The target was Ferredoxin-4 (Ferredoxin IV) from unclassified Candidatus Peregrinibacteria.

Target sequence: MPKITNKTTGAGAECAAGVSFREVAQSQNLDIPFGCESGICSTCLIHIRSGAENLNPKTEQEEFTLEAREAGPEVRLGCQCIVNGDIEFEQ

Starting minibinder: NNEEEDEKMSPEALFRKIKILKEKLKILKERLAARAESSMDFYKLEFMQTVINYADRKLIEIKEMIKNGEDPEETRRLARRVDRVIRFALNQ

Predicted starting complex, target first:
């Protein structure tokens, strides 16, 4: 089962592959804030430290939001992420 | 000829691209101001403002790249990225 690790807090969770990052983070209290949930805002911004290949590609809205915020290549919007394998992230 | 200037990568052609981007950005700023006075999704307004701030910064950066004689292809690529972001926001 995919394991999601928040390296900022030390919290971790296991989930089925193909599950929404937001749903796991909220249901298992990974302490990630969410706002618009559509990739428009940056409230759920996270830095992927390992396992980026285990996430879906950035959505179109996510790409433009992250470009406009001049985010680094390791950055994702948690509300746009689908988890397909192990990841480690920071806030 | 605008098409000829766009393909020559001259400083004049690049500044013309900046002028076009500034005109598009002015439209986005006017739309933000108009939508802020009406009932509109708060998150859409925040995104439009984020794009405006990004574009303002990037247009300054592009202008400096031209003045400093930096690689015209790199400058053109940045201008195209800025154009795509502004156009995406205008289509929202």
């Amino acid at each position: 089962m995919p394991k999601i690790t928040n390296k900022t807090t030390g919290a971790g969770a296991e989930c089925a592959a193909g599950v929404s990052f937001r749903e796991v983070a909220q249901s298992q209290n990974l302490d990630i804030p969410f706002g618009c949930e559509s990739g428009i805002c940056s409230t759920c911004l996270i830095h992927i430290r390992s396992g980026a290949e285990n996430l879906n590609p950035k959505t179109e809205q996510e790409e433009f939001t992250l470009e406009a915020r001049e985010a680094g290549p390791e950055v994702r919007l948690g509300c746009q992420c689908i988890v397909n394998g192990d990841i480690e992230f920071e806030q | 000829n605008n098409e000829e200037e766009d393909e020559k990568m001259s400083p004049e052609a690049l500044f013309r691209k900046i002028k076009i981007l500034k005109e598009k950005l002015k439209i986005l700023k006017e739309r933000l101001a108009a939508r802020a006075e009406s009932s509109m999704d708060f998150y859409k307004l925040e995104f439009m403002q984020t794009v405006i701030n990004y574009a303002d910064r990037k247009l300054i950066e592009i202008k400096e790249m031209i003045k400093n004689g930096e690689d015209p292809e790199e400058t053109r690529r940045l201008a195209r990225r800025v154009d795509r972001v502004i156009r995406f926001a205008l289509n929202q």

All the structures and binding changes below came from computational prediction, not from experiment.

The first variant changed the binder's Tyr54 to Ser, Arg57 to His and Phe88 to Leu, and was predicted to diminish binding sharply. Tyr54 had hydrogen-bonded to the target's Glu67 and lain against Ala68 and Glu70, Arg57 had formed a salt bridge with Glu70, and Phe88 had covered Glu60, Gln61 and Phe64. The variant could not be placed reliably on the target, perhaps because all three replacements had less reach.

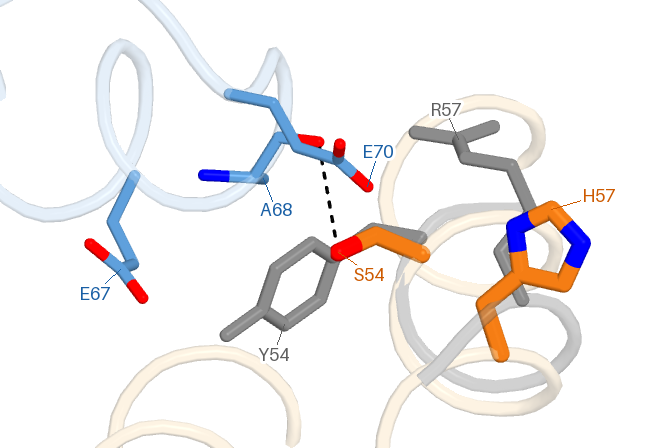
Tyr54 to Ser and Arg57 to His beside Glu67, Ala68 and Glu70, with old side chains in gray, new ones in orange and target residues in blue. Only one of the repeated predictions is pictured each time, with dashes for its possible hydrogen bonds; some don't hold up in repeat predictions, and the text doesn't count them.

Phe47 to Pro, Tyr54 to Ala and Lys58 to His, also made on the starting design, were predicted to diminish binding greatly. Phe47 had rested on the target's Ile40, Phe64 and Thr65, and Lys58 had paired with its Glu70. No dependable binding mode emerged. Besides removing two aromatic rings and a positive charge, the substitutions put proline inside the binder's third helix, where it would tend to disrupt the backbone.

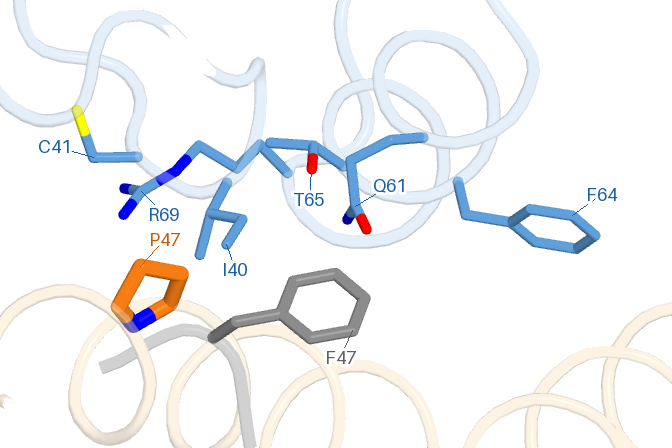
Phe47 to Pro, laid onto the earlier design's pose, near the target's Ile40, Phe64 and Thr65.

Combining Met48 to Lys, Thr50 to Val, Leu59 to Ile and the binder's own Glu70 to Asp was predicted to boost binding. Only position 50 touched the target consistently, meeting Ala68 and Arg69 both before and after. Valine has a methyl where threonine has a hydroxyl, which may have suited the nonpolar parts of those residues, though this substitution was not tested alone. The binder's Gln92 also gained a hydrogen bond to the target's Gln61. All four substitutions were carried forward.

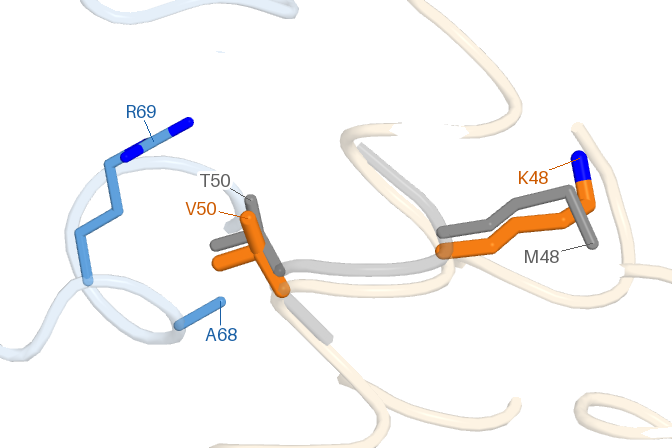
Thr50 to Val and Met48 to Lys, with the target's Ala68 and Arg69.

With Arg35 to Glu, Glu37 to Arg and Lys58 to Gln, binding was predicted to diminish steeply relative to the best design so far. Positions 35 and 37, in the second helix, had no lasting contact with the target either way. Gln58 still reached the target's Glu70, but through a hydrogen bond in place of a salt bridge, and Gln92 lost its hydrogen bond. Giving up the charge pair was a plausible cause.

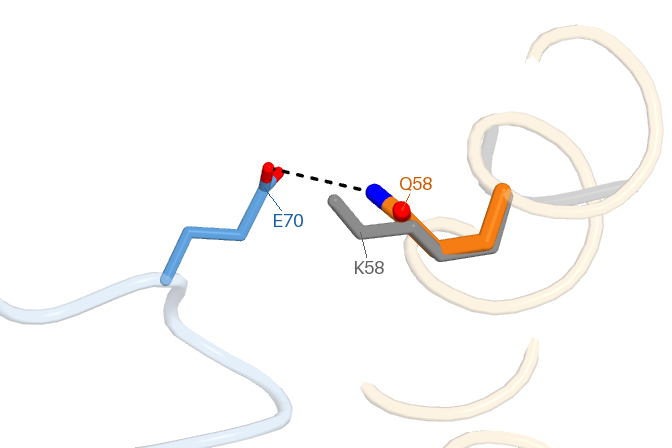
Lys58 to Gln next to the target's Glu70.

Lys44 to Ile, Val51 to Ile and Phe88 to Leu were together predicted to diminish binding severely. Lys44 had only grazed the target's Ile40, and Val51 its Ala68, whereas Phe88 had spread over Glu60, Gln61 and Phe64. The new complex was too uncertain to read, so lost aromatic packing and crowding by Ile51 remained only possibilities.

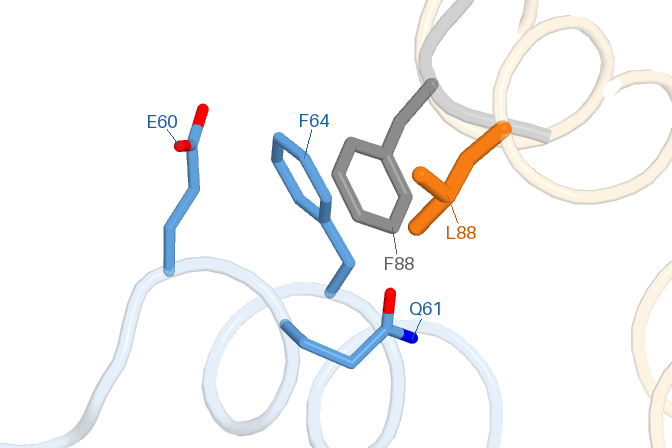
Phe88 to Leu beside the target's Glu60, Gln61 and Phe64.

The variant with Tyr43 to Asp, Lys44 to Leu and Phe47 to Ala was predicted to diminish binding. Tyr43 had covered the target's loop residues Gly35, Cys36, Ile40 and Cys41, but Asp43 merely brushed Cys36 and Ile40. Ala47 kept Ile40 while losing Phe64 and Thr65, and Leu44 stayed as peripheral as the lysine. This largely nonpolar surface seemed to prefer broad rings to small or charged side chains.

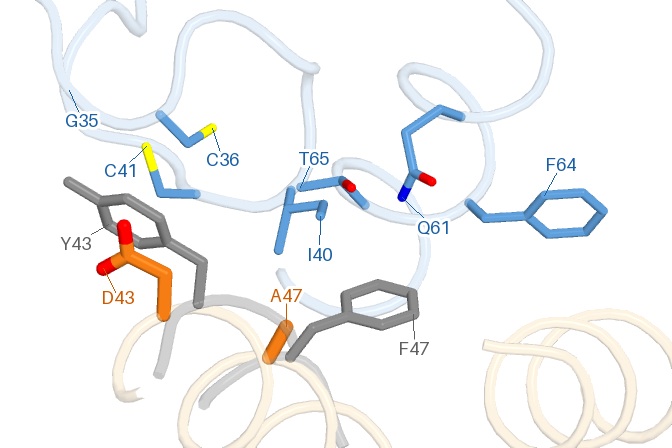
Tyr43 to Asp and Phe47 to Ala, with target residues including Cys36, Ile40, Cys41 and Phe64.

Diminished binding was also predicted for Met40 to Ala, Phe47 to Leu and Phe88 to Tyr. Ala40 gave up the methionine's faint contacts with the target's Cys36, Ser38 and Ile40. Leu47, like alanine before it, reached the target's Ile40 but not Phe64 or Thr65, so hydrophobicity alone did not reproduce the ring's coverage. Tyr88 stayed on Gln61 and Phe64 and traded the Glu60 contact for a hydrogen bond to Thr65, which evidently did not rescue the combination.

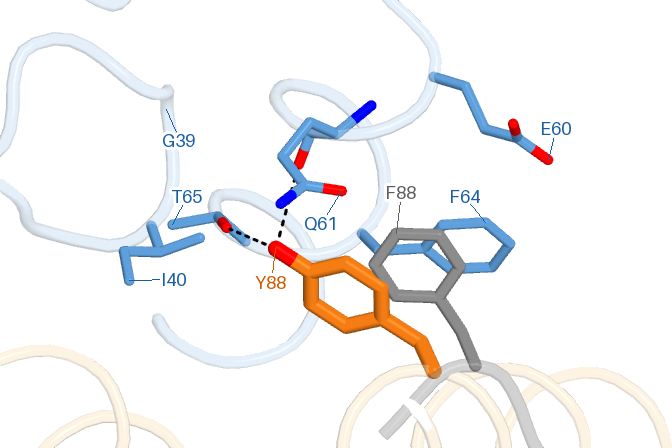
Phe88 to Tyr near the target's Glu60, Gln61, Phe64 and Thr65.

Glu46 to His, Phe47 to Tyr, Val51 to Tyr and Phe88 to Leu were predicted to diminish binding substantially. In the best design so far, Glu46 had lightly touched the target's Arg69, Val51 had sat just within reach of Ala68, and both phenylalanines had lain on Phe64. The variant had no trustworthy docked position. A bulky tyrosine at 51 might have held the helices apart, but any of the substitutions could have contributed.

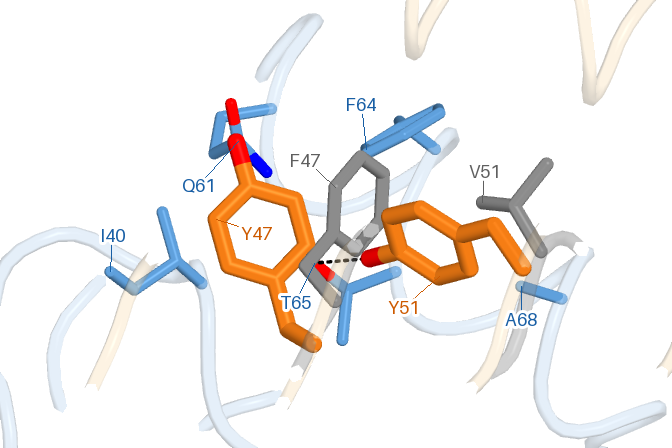
Phe47 to Tyr and Val51 to Tyr, with the target's Ile40, Phe64, Thr65 and Ala68.

For Lys44 to Pro, Glu46 to Asp, Tyr54 to Thr and Gln92 to Phe, the prediction was greatly diminished binding. The substitutions removed the side chains that had hydrogen-bonded to the target's Glu67 and Gln61, and altered the light contacts with Ile40 and Arg69. No clear arrangement took their place. Threonine is much too short to stand in for Tyr54, and proline may again have disturbed the third helix.

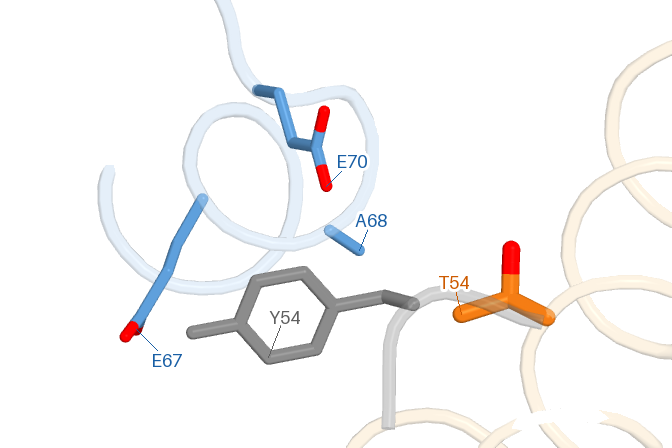
Tyr54 to Thr beside the target's Glu67, Ala68 and Glu70.

Changing Val51 to Gln, Arg57 to Val and Lys58 to Glu was predicted to diminish binding drastically. Arg57 and Lys58 had both formed salt bridges with the target's Glu70, and Val51 had skimmed Ala68. The resulting complex was unreliable, but the chemistry suggested an explanation: both positive partners of Glu70 were gone, and one had become an acid likely to repel it.

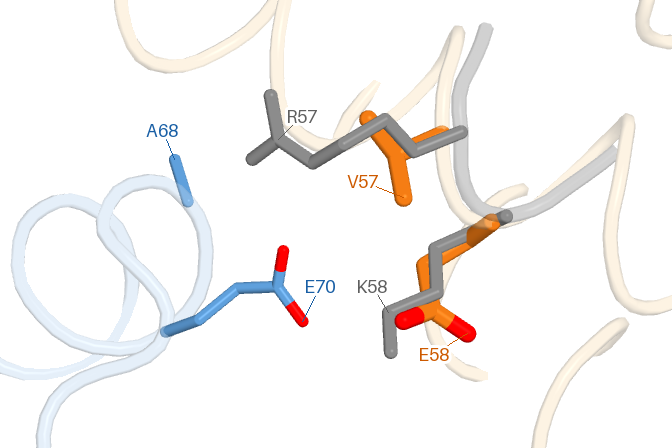
Arg57 to Val and Lys58 to Glu, laid onto the earlier design's pose, with the target's Ala68 and Glu70.

Arg35 to Glu, Glu61 to Lys and Pro72 to Leu were predicted to boost binding, and this variant became the best design so far. None of these binder positions held a stable target contact before or after, and the Gln92 hydrogen bond disappeared, so the contacts did not explain the gain. Since Glu35 was tolerated here, the earlier loss in a variant containing it more likely came from Lys58 to Gln or Glu37 to Arg.

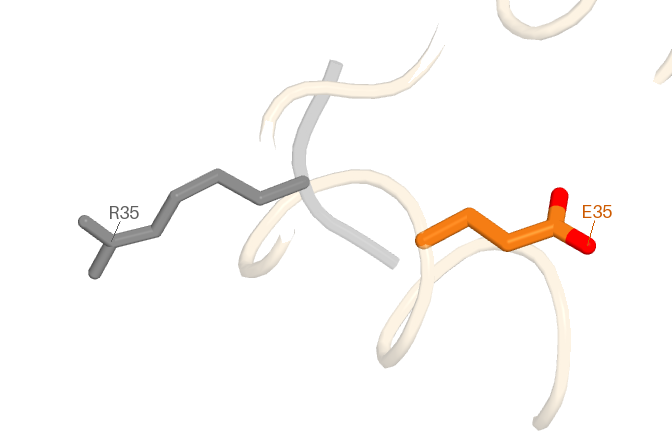
Arg35 to Glu, with the old binder laid onto the new pose and no target residue close enough to draw.

On that background, Phe47 to Tyr, Val50 to Ile and Phe88 to Leu were predicted to diminish binding. Tyr47 kept the target's Ile40 and Thr65 and hydrogen-bonded to Gln61, but left Phe64. Ile50 met Ala68 and Arg69 just as valine had, while Leu88 held Gln61 and Phe64 and lost Glu60. Gln92 regained its bond to Gln61. The added hydrogen bonds apparently did not make up for the altered packing.

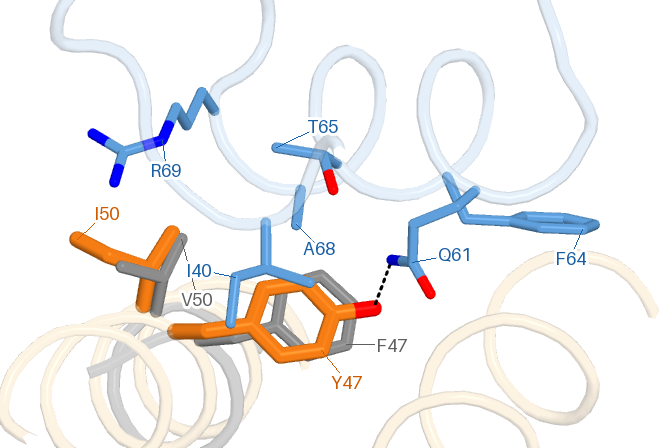
Phe47 to Tyr and Val50 to Ile, with the target's Ile40, Gln61, Thr65, Ala68 and Arg69.

Ile27 to Lys, Lys29 to Arg and Asn91 to Gln were predicted to leave binding essentially unchanged. Neither the old nor the new side chains engaged the target persistently, which fitted the neutral result. The substitutions were not kept.

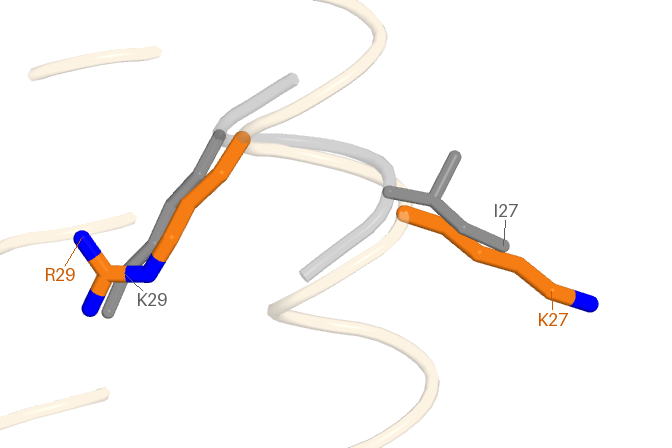
Ile27 to Lys and Lys29 to Arg, with no target residue near enough to show.

A variant carrying Phe47 to Tyr, Val51 to Ala and Arg84 to Asp was predicted to diminish binding. Tyr47 again touched the target's Ile40 and Thr65 without Phe64. Ala51 remained marginal against Ala68, and Asp84 made fuller contact with Phe64 than the arginine had. The hydroxyl at 47 may have fitted poorly, or the new acid may have been unwelcome near the target's glutamates.

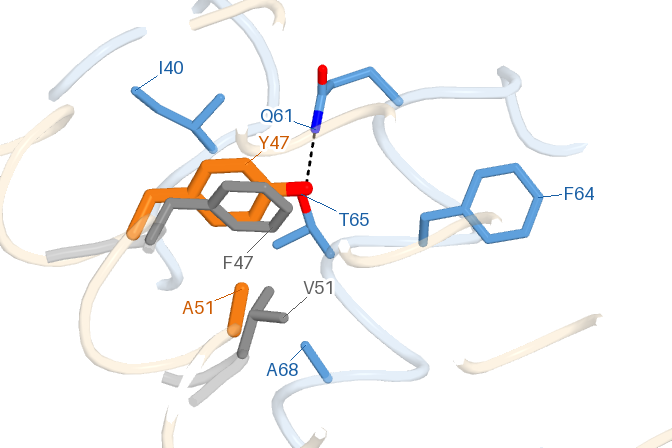
Phe47 to Tyr and Val51 to Ala near the target's Ile40, Phe64, Thr65 and Ala68.

Tyr43 to Ile, Tyr54 to His and Arg57 to Leu were predicted to diminish binding by a wide margin. Ile43 retained the target's Cys36 and Ile40 but lost Gly35 and Cys41. His54 stayed against Glu67 and Ala68 without the hydrogen bond or the Glu70 contact, and Leu57 offered nothing in place of the salt bridge. Phe47 also slipped off Phe64, and Phe88 exchanged Glu60 for Ile40. Loosening both ends of the interface together probably accounted for the large loss.

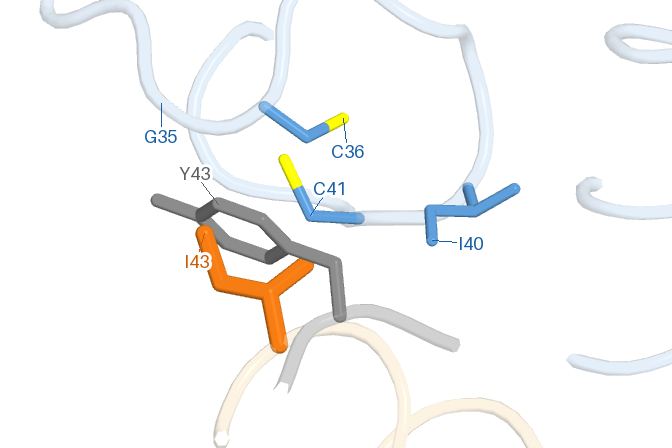
Tyr43 to Ile beside the target's Gly35, Cys36, Ile40 and Cys41.

Binding was predicted to diminish markedly with Val50 to Asn, Lys58 to Glu and Phe88 to Met. The binder settled in a different orientation. Position 50 moved from the target's Ala68 and Arg69 to Ile40, position 88 left Glu60, Gln61 and Phe64 for Cys41, and Glu58 lost touch with Glu70. Charge reversal combined with poorer nonpolar packing may have made the original arrangement unfavorable.

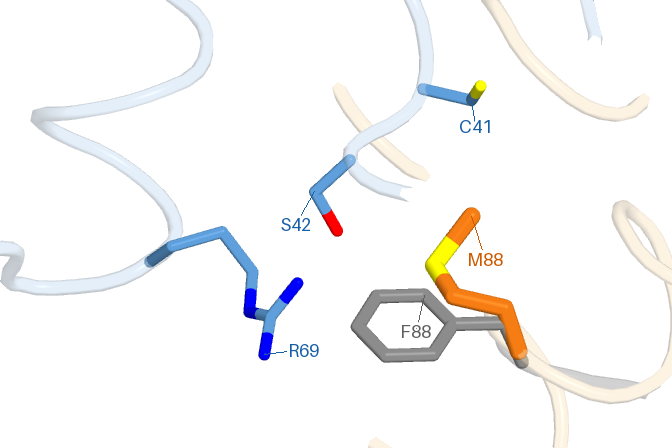
Phe88 to Met, with the old binder laid onto the new pose, near the target's Cys41, Ser42 and Arg69.

Lys29 to Arg, Ala34 to Ile and Asp83 to Ser were predicted to boost binding, and all three were kept. None made regular contact with the target before or after. Phe47 and Val85 actually lost contact with the target's Phe64, and Phe88 with Glu60, so the interface gave no evident reason for the gain. Arg29 had already appeared in the neutral variant, hinting that the other two mattered more.

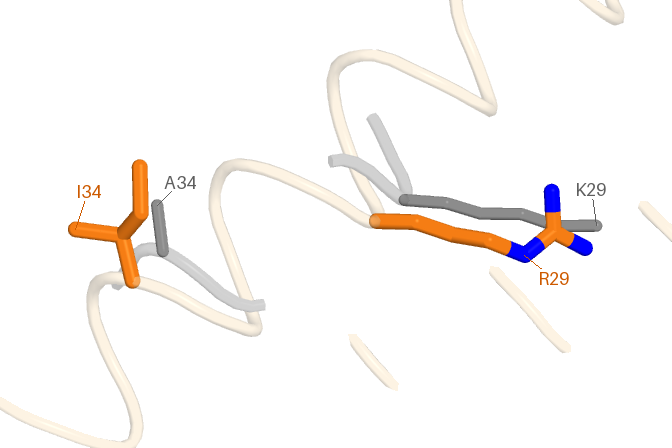
Lys29 to Arg and Ala34 to Ile, with no target residue close enough to appear.

That variant was the best overall, with a confidently modelled interface and predicted binding far above that of the start. It carried Lys29 to Arg, Ala34 to Ile, Arg35 to Glu, Met48 to Lys, Thr50 to Val, Leu59 to Ile, Glu61 to Lys, Glu70 to Asp, Pro72 to Leu and Asp83 to Ser.

Final sequence: NNEEEDEKMSPEALFRKIKILKEKLKILRERLAIEAESSMDFYKLEFKQVVINYADRKIIKIKEMIKNGDDLEETRRLARRVSRVIRFALNQ

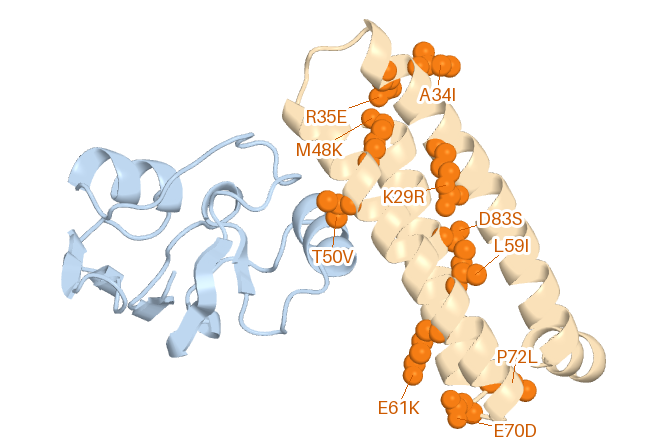
The final complex, with the target in pale blue, the binder in pale orange and side chains that differ from the start as orange spheres.

The predictions favored a binder that met this target with aromatic rings and complementary charges from its third and fourth helices. The rings were Tyr43 over the target's Gly35, Cys36, Ile40 and Cys41, Phe47 on Ile40 and Thr65, Phe88 on Ile40, Gln61 and Phe64, and Tyr54 along Glu67, Ala68 and Glu70, with a hydrogen bond to Glu67. The favored charges were positive at binder positions 57 and 58 for the target's Glu70, while the unvaried Arg81 paired with Glu67 and Glu46 paired with Arg69. Compact, nonpolar valines suited positions 50 and 51 near Ala68.

The predictions disfavored variants that shrank those rings, swapped either phenylalanine for tyrosine, neutralized or reversed the charges facing the target's Glu70, or put proline in the third helix. Because substitutions always came in groups, each single preference remained an inference. Apart from Val50, every retained substitution lay away from direct contact, so the predictions favored preserving the aromatic and charged contacts while varying the scaffold around them.